How does a small protein grip a surface where charged and oily side chains lie side by side? It has to cover the nonpolar groups without leaving the charges cut off from both water and a partner. That is the problem posed by this largely helical site on a DUF2225 domain-containing protein from Thermohalobacteraceae. All structures and binding effects here come from computation rather than measurement.

Target sequence: MSKLYDKKVECPICGNEFTTKKVLSSKLRVEKRDTDFMTYYKTENPIKYDVFVCSECGYSAMEKNFNKIRPEWKEIIKDKITTRWKKRDYSGVRSTEQAIECYKLALYCGELLGLSSYHIANICLRLTWLYRILESEEETKFMRFSLEKYKDFYYNGTFTQDTSNDATIAYLIGELHRRLGEYQEAITWFSNAISSPQIKNNLRLEKMTREQWRVAKESAKKS

Starting minibinder sequence: GRDISFIKNFLRKNSPDSAKDFFEVLIEIIKILFGKHPVMMEVIAILRKGIREGMTHEEVIAEL

This is the structural model for those sequences.
Amino acid sequence: MSKLYDKKVECPICGNEFTTKKVLSSKLRVEKRDTDFMTYYKTENPIKYDVFVCSECGYSAMEKNFNKIRPEWKEIIKDKITTRWKKRDYSGVRSTEQAIECYKLALYCGELLGLSSYHIANICLRLTWLYRILESEEETKFMRFSLEKYKDFYYNGTFTQDTSNDATIAYLIGELHRRLGEYQEAITWFSNAISSPQIKNNLRLEKMTREQWRVAKESAKKS
Amino acid sequence: GRDISFIKNFLRKNSPDSAKDFFEVLIEIIKILFGKHPVMMEVIAILRKGIREGMTHEEVIAEL
């Protein structure tokens, strides 16, 4: 039985109508969640389909940002991407490798269009997760990019209702440091998360942070 | 035309701790977006030189 459906999408840049696969949410079977928020599924992983790629103009973005465009982006995409775009069709079932291609396109478009470091970090984190599925050493590369962009957001960005709050970002920075073997940095960032006024509004995050803090302290004794 | 200013700007915006890793990612993105477009293959060659020689992003920008 198919777990996928075709979603009709209109490109906000060029007006092209295309389809993209999505996983039926009612058919998702969660296996477990990782401490950096990656969800493992027993079924098709829905993150493989969260980037929309316009087949005609090459504009690529994560679904939740796809329609949030500025008018000046139309000319930028046409001039810098569409004129050289080798047409590709990501409307079918995506392998993990094809999903990675889609996220790399979204990364490039996001950088070209000046998306915030928060959005760039999220794309890099998704690439980290996809490479983890492949058991690829490339996971570490994108984990470092994601970490750098989340730190840039934490220090220089603006927290809004459309972003994760500072406690969540501090926790994630700590967990990414821990995964990279940077245990003292992880300890510092978990402390930042616990000290945030926002931690009081998220008991689950507080518990996760205290547990990963304990794990980092134990790992630091080994180093 | 050979307008590669957007590549230079992309490199300027992104100065990660590992320049080599970033150049590798950019090579892959260029291949996905542009295939074997002749101007972009020249950009790839300069990025590969940057990887081989341990060049900084500024040194690669200067070669572009």
């Amino acid at each position: 039985m198919s777990k996928l459906y075709d979603k009709k999408v209109e490109c906000p840049i060029c007006g092209n109508e295309f389809t993209t696969k999505k996983v039926l949410s009612s058919k998702l079977r969660v296996e477990k969640r990782d401490t950096d928020f990656m969800t493992y599924y027993k079924t098709e992983n829905p993150i493989k389909y969260d980037v929309f790629v316009c087949s005609e103009c090459g504009y690529s973005a994560m679904e939740k940002n796809f329609n949030k465009i500025r008018p000046e982006w139309k000319e930028i995409i046409k001039d810098k991407i569409t004129t050289r775009w080798k047409k590709r069709d990501y409307s079918g079932v995506r392998s993990t490798e094809q999903a990675i291609e889609c996220y790399k396109l979204a990364l490039y478009c996001g950088e070209l269009l000046g998306l915030s470091s928060y959005h760039i970090a999220n794309i890099c984190l998704r690439l980290t997760w996809l490479y983890r599925i492949l058991e690829s050493e490339e996971e570490t590369k994108f984990m470092r990019f994601s970490l750098e962009k989340y730190k840039d957001f934490y220090y220089n960005g603006t927290f809004t209702q459309d972003t994760s709050n500072d406690a969540t970002i501090a926790y994630l920075i700590g967990e990414l440091h821990r995964r990279l073997g940077e245990y003292q940095e992880a300890i510092t960032w978990f402390s930042n998360a616990i000290s945030s006024p926002q931690i009081k509004n998220n008991l689950r995050l507080e518990k996760m942070t205290r547990e990963q803090w304990r794990v980092a302290k134990e790992s630091a004794k080994k180093s | 035309g050979r307008d590669i200013s957007f590549i230079k700007n992309f490199l300027r915006k992104n100065s990660p701790d590992s320049a080599k890793d970033f150049f590798e990612v950019l090579i892959e993105i260029i291949k996905i977006l542009f295939g074997k477009h002749p101007v972009m293959m020249e950009v790839i060659a300069i990025l590969r030189k940057g990887i081989r020689e341990g060049m900084t992003h500024e040194e690669v920008i200067a070669e572009l």

The binder has 64 residues, and every target residue discussed has a higher number. Each design is one edit away from the parent, meaning the best design so far.

Problem: Binder Asp21, in helix 2, rests against target Lys141. Would you expect D21Q to strengthen, weaken or preserve binding?

Solution: Weaken it, by this prediction, so the parent stays. Gln21 still touches Lys141 and also reaches Phe145, contacts that do not explain the decline.

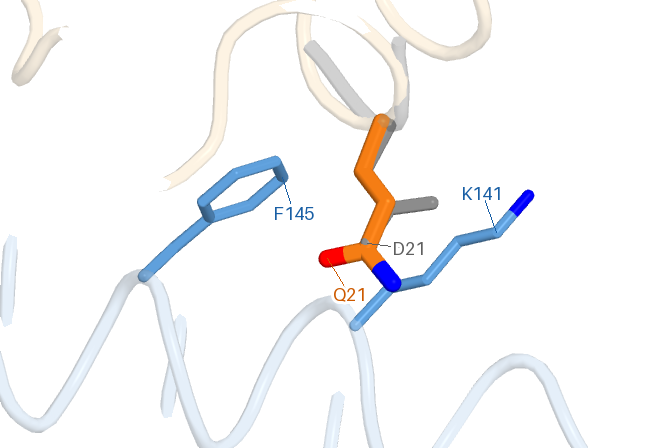
D21Q beside target Lys141 and Phe145, with the old side chain gray, the new one orange and target residues blue. Throughout, dashed lines are the polar contacts of just the one model drawn; the discussion ignores those that don't recur across predictions.

Problem: Binder Phe22, in helix 2, lies against target Phe145. Does F22A make a weaker binder?

Solution: No, predicted binding is about unchanged, and the parent stays. Ala22 still meets Phe145, although binder Asn14 loses its hydrogen bond to Lys149. The binder's ring appears dispensable here.

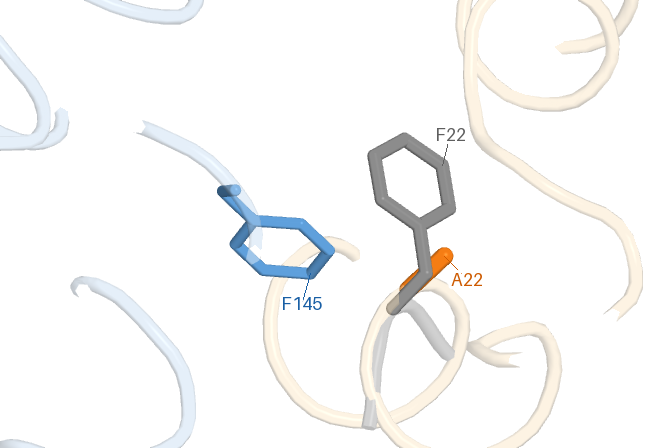
F22A beside target Phe145.

Problem: Binder Phe6, in helix 1, touches target Lys80 and Tyr108. Where does F6E land relative to the parent?

Solution: Far above it in the prediction, and it becomes the parent. Glu6 touches Lys80 and Leu112 and forms salt bridges with Lys80 and Arg84. A carboxylate probably suits these two positive side chains much better than an uncharged ring does.

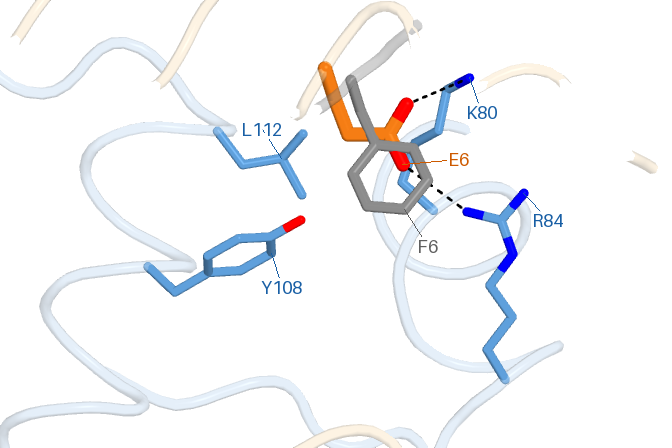
F6E among target Lys80, Arg84, Tyr108 and Leu112.

Problem: Binder Phe34, in helix 2, sits against target Ile81 and Arg84. Is it fair to say that F34I outperforms the parent?

Solution: No, it is predicted to underperform badly and is dropped. The model cannot place this design reliably, so its contacts are unknown. Shorter, branched isoleucine may be unable to replace the ring's broad face.

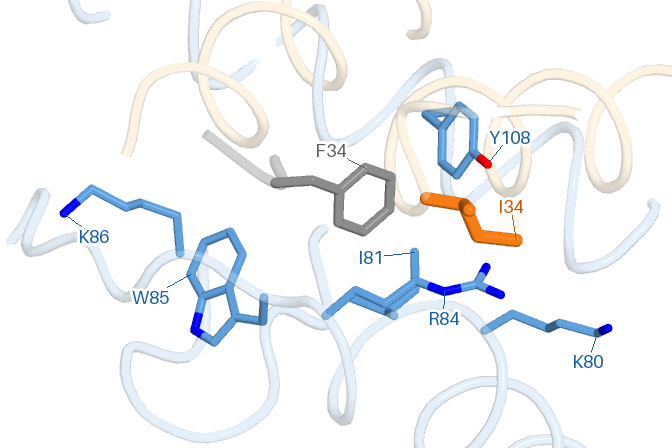
F34I among target Lys80, Ile81, Arg84, Trp85, Lys86 and Tyr108.

Problem: Binder Asp3, in a loop, forms a salt bridge with target Lys80 and a backbone hydrogen bond to Arg84. Does D3E sacrifice binding strength?

Solution: Yes, a great deal of predicted strength, so Asp3 stays. Glu3 pairs with Arg84 instead, and binder Glu6 also loses its bridge to Lys80. Since the charge is the same, the extra length probably upsets the geometry of this cluster.

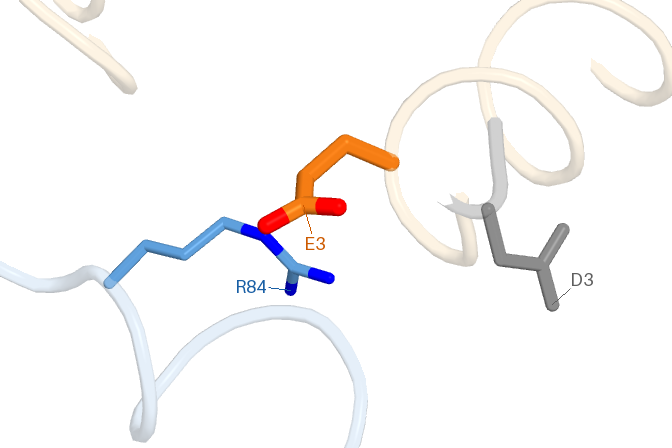
D3E beside target Arg84.

Problem: Binder Glu6 bridges target Lys80 and Arg84 and touches Leu112. Does E6D represent an improvement?

Solution: No, computed binding is about the same, and Glu6 stays. Asp6 keeps the Arg84 bridge, loses the Lys80 bridge and the Leu112 contact, and hydrogen bonds to Tyr108. Here, negative charge seems to matter more than length.

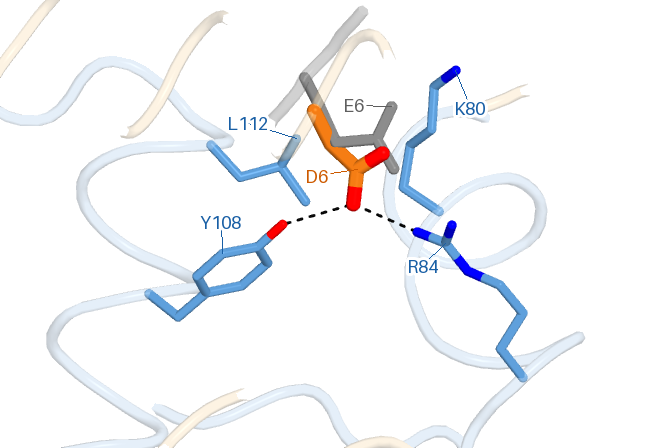
E6D among target Lys80, Arg84, Tyr108 and Leu112.

Problem: Binder Ile7, in helix 1, leans on target Tyr108. What is your estimate: does I7N strengthen, weaken or preserve binding?

Solution: It weakens binding sharply, by this computation, and is dropped. No dependable arrangement of the complex emerges. A polar amide is probably a poor substitute for hydrocarbon against the tyrosine ring.

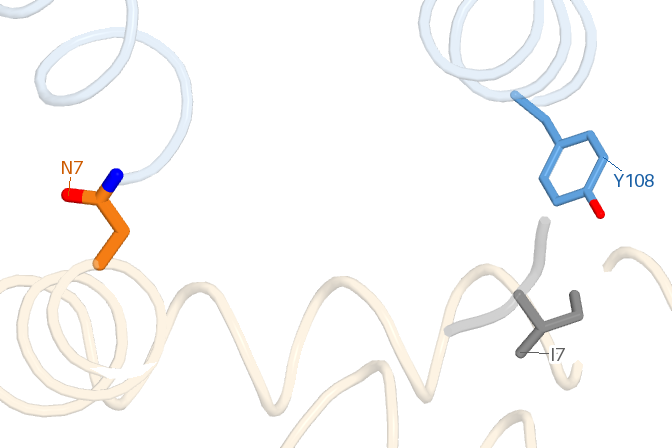
I7N beside target Tyr108.

Problem: Binder Glu6 reaches target Lys80, Arg84 and Leu112 from helix 1. Does E6P make a weaker binder?

Solution: Yes, far weaker as modelled, so the parent stays. Pro6 still touches Lys80 and Leu112 but cannot form salt bridges. The lost charge is a likely cause, and proline, lacking a backbone amide hydrogen, may also disturb the helix.

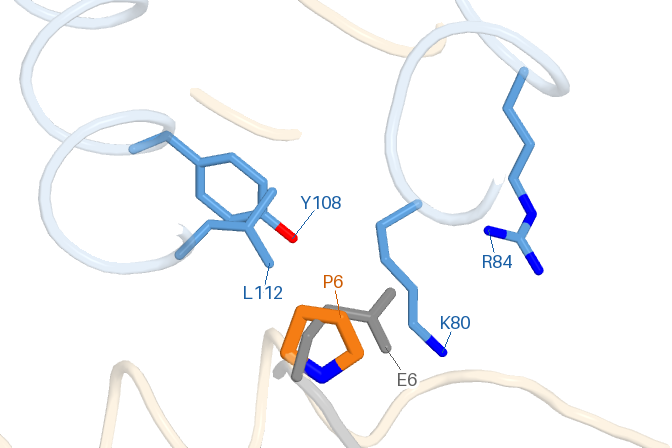
E6P among target Lys80, Arg84, Tyr108 and Leu112.

Problem: Binder Asp3 pairs with target Lys80 while its backbone bonds to Arg84. Where does D3K land relative to the parent?

Solution: Far below it in the prediction, and it is dropped. Its position on the target is uncertain, but a lysine here would plausibly be repelled by Lys80 and Arg84.

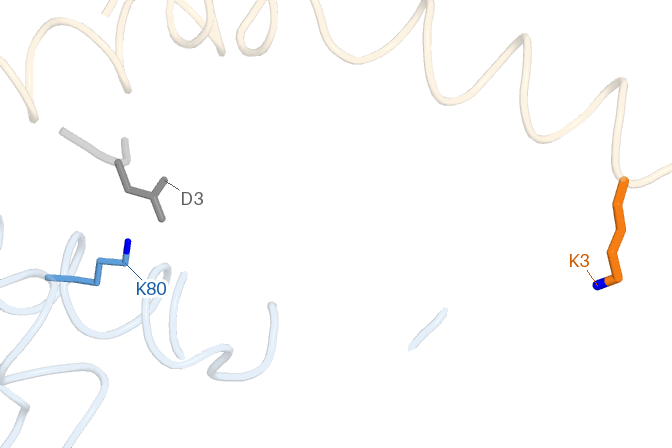
D3K beside target Lys80.

Problem: E6R replaces the binder glutamate that bridges target Lys80 and Arg84. Is it true that this design outperforms the parent?

Solution: No, it is computed to fall far short and is dropped. There is no trustworthy complex to inspect. Repulsion is the likely reason, consistent with only the two acids doing well among the residues tried here.

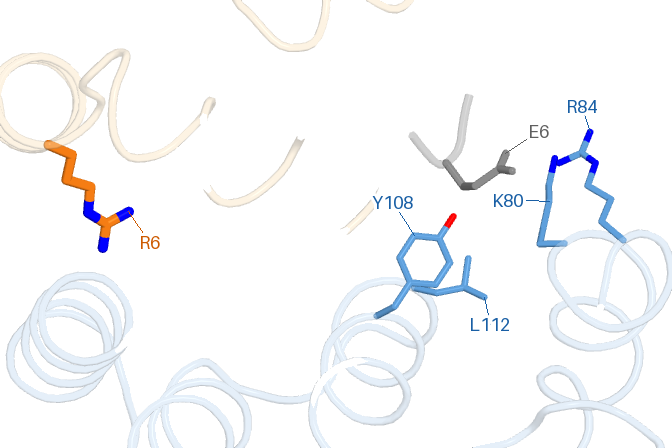
E6R among target Lys80, Arg84, Tyr108 and Leu112.

Problem: Binder Asp21 contacts target Lys141 from helix 2. Does D21A sacrifice binding strength?

Solution: No, predicted strength is roughly preserved, and the parent stays. Ala21 touches Lys141, Phe142 and Phe145, while the binder shifts and its Arg2 pairs with target Asp79. The acid at position 21 seems optional, so lost charge alone is unlikely to explain D21Q.

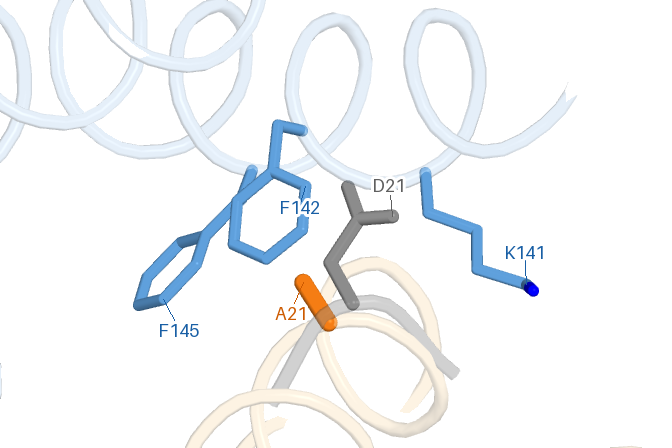
D21A among target Lys141, Phe142 and Phe145.

Problem: Binder Phe22 still lies against target Phe145. Does F22V represent an improvement?

Solution: Yes, a predicted improvement, and it joins F6E in the parent. Val22 keeps the Phe145 contact, while binder Asp21 now touches Phe145 too and binder Lys13 settles against Glu111. Valine may let its neighbors approach more closely than phenylalanine does while filling more space than alanine.

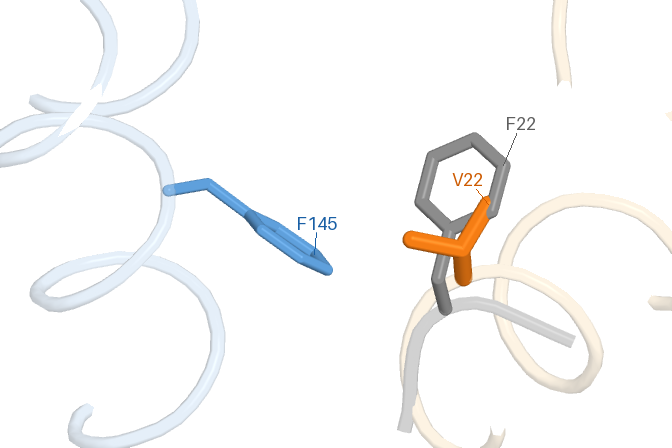
F22V beside target Phe145.

Problem: Binder Ile32, in helix 2, nestles against target Arg88, Glu101 and Leu105, with a backbone hydrogen bond to Arg88. Would you expect I32Y to strengthen, weaken or preserve binding?

Solution: Weaken it greatly, by this prediction, so Ile32 stays. The model finds no convincing fit for the design. Tyrosine may simply be too large for this space.

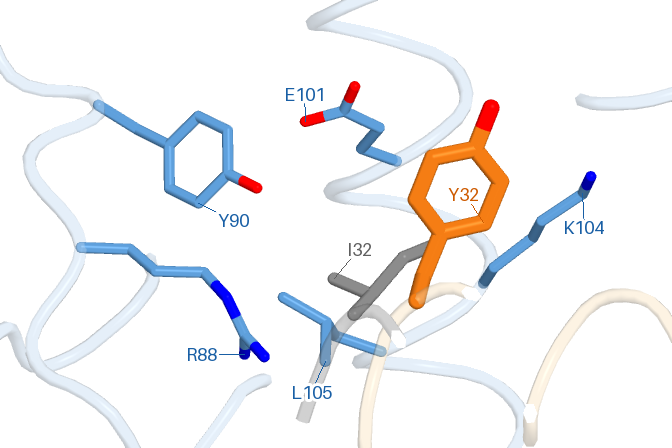
I32Y among target Arg88, Tyr90, Glu101, Lys104 and Leu105.

Problem: Binder Val25, in helix 2, meets target Phe142 and Phe145. Does V25L make a weaker binder?

Solution: No, modelled binding is essentially unchanged, and the parent stays. Leu25 touches both rings and also reaches Lys104. This patch apparently accepts a slightly larger aliphatic side chain without rewarding it.

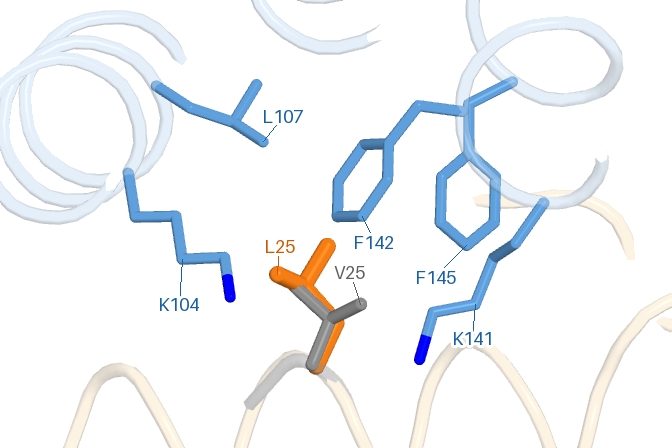
V25L among target Lys104, Leu107, Lys141, Phe142 and Phe145.

Problem: Binder Ser18, in a loop, only grazes target Arg144 and Phe145. Where does S18R land relative to the parent?

Solution: On par in the prediction, so Ser18 stays. Arg18 lies along both residues and forms a salt bridge with Glu148, while binder Asp21 loses touch with Phe145. The cost of ordering a flexible side chain near another arginine may cancel the gain.

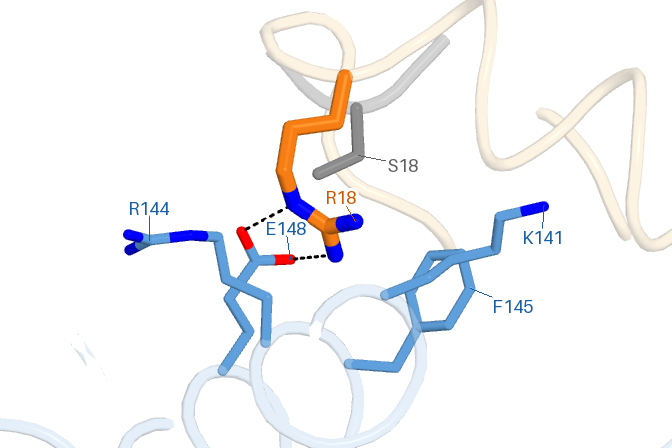
S18R among target Lys141, Arg144, Phe145 and Glu148.

Problem: Binder Leu33, in helix 2, contacts target Ile81, Trp85, Leu105 and Tyr108, and its backbone hydrogen bonds to that of Lys86. Is it fair to say that L33A outperforms the parent?

Solution: Yes, it is predicted to do so and becomes the parent. Ala33 keeps only the Trp85 contact and the backbone bond, but binder Phe34 now reaches Tyr108. Removing bulk may let that neighboring ring seat better.

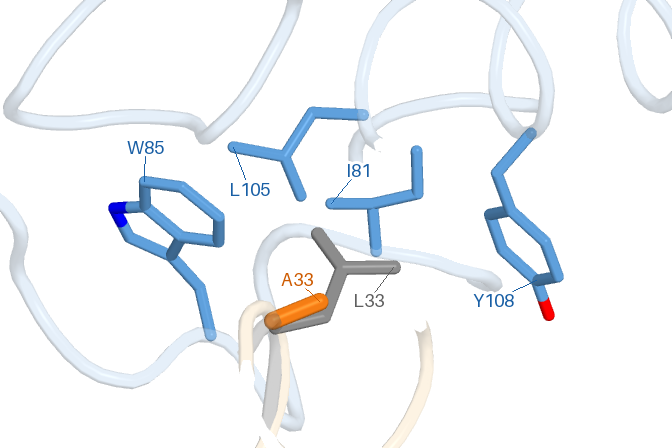
L33A among target Ile81, Trp85, Leu105 and Tyr108.

The best design overall carries F6E, F22V and L33A, and is predicted to bind far better than the start, with a confidently modelled interface.

Final sequence: GRDISEIKNFLRKNSPDSAKDVFEVLIEIIKIAFGKHPVMMEVIAILRKGIREGMTHEEVIAEL

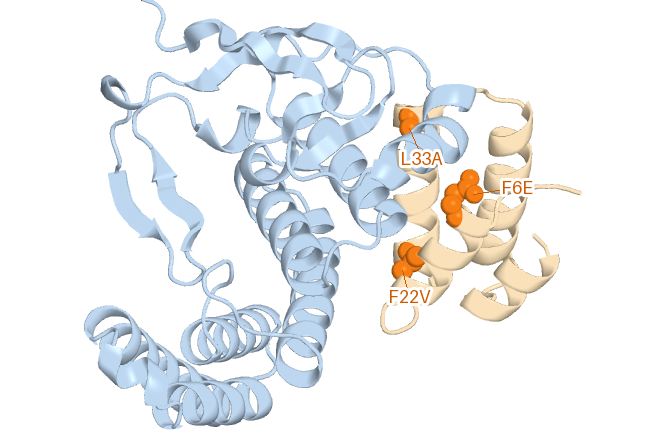
The final complex, with the target pale blue, the binder pale orange and the side chains that differ from the start as orange spheres.

For this target, the predictions favor acids facing its Lys80 and Arg84: aspartate at binder position 3, and glutamate or aspartate at position 6. They also favor keeping the binder's nonpolar anchors, with Ile7 on Tyr108, Ile32 by Leu105, and Phe34 against Ile81, Arg84 and Tyr108. Modest size works well elsewhere, with valine at 22 on Phe145, alanine at 33 on Trp85, and valine or leucine at 25. Position 18 accepts serine or arginine, and position 21 aspartate or alanine.

The predictions argue against positive charge at binder positions 3 and 6, a longer acid at 3, phenylalanine or proline at 6, asparagine at 7, glutamine at 21, tyrosine at 32 and isoleucine at 34. Overall, they favor well-placed charge and side chains sized to their space over simply adding contacts.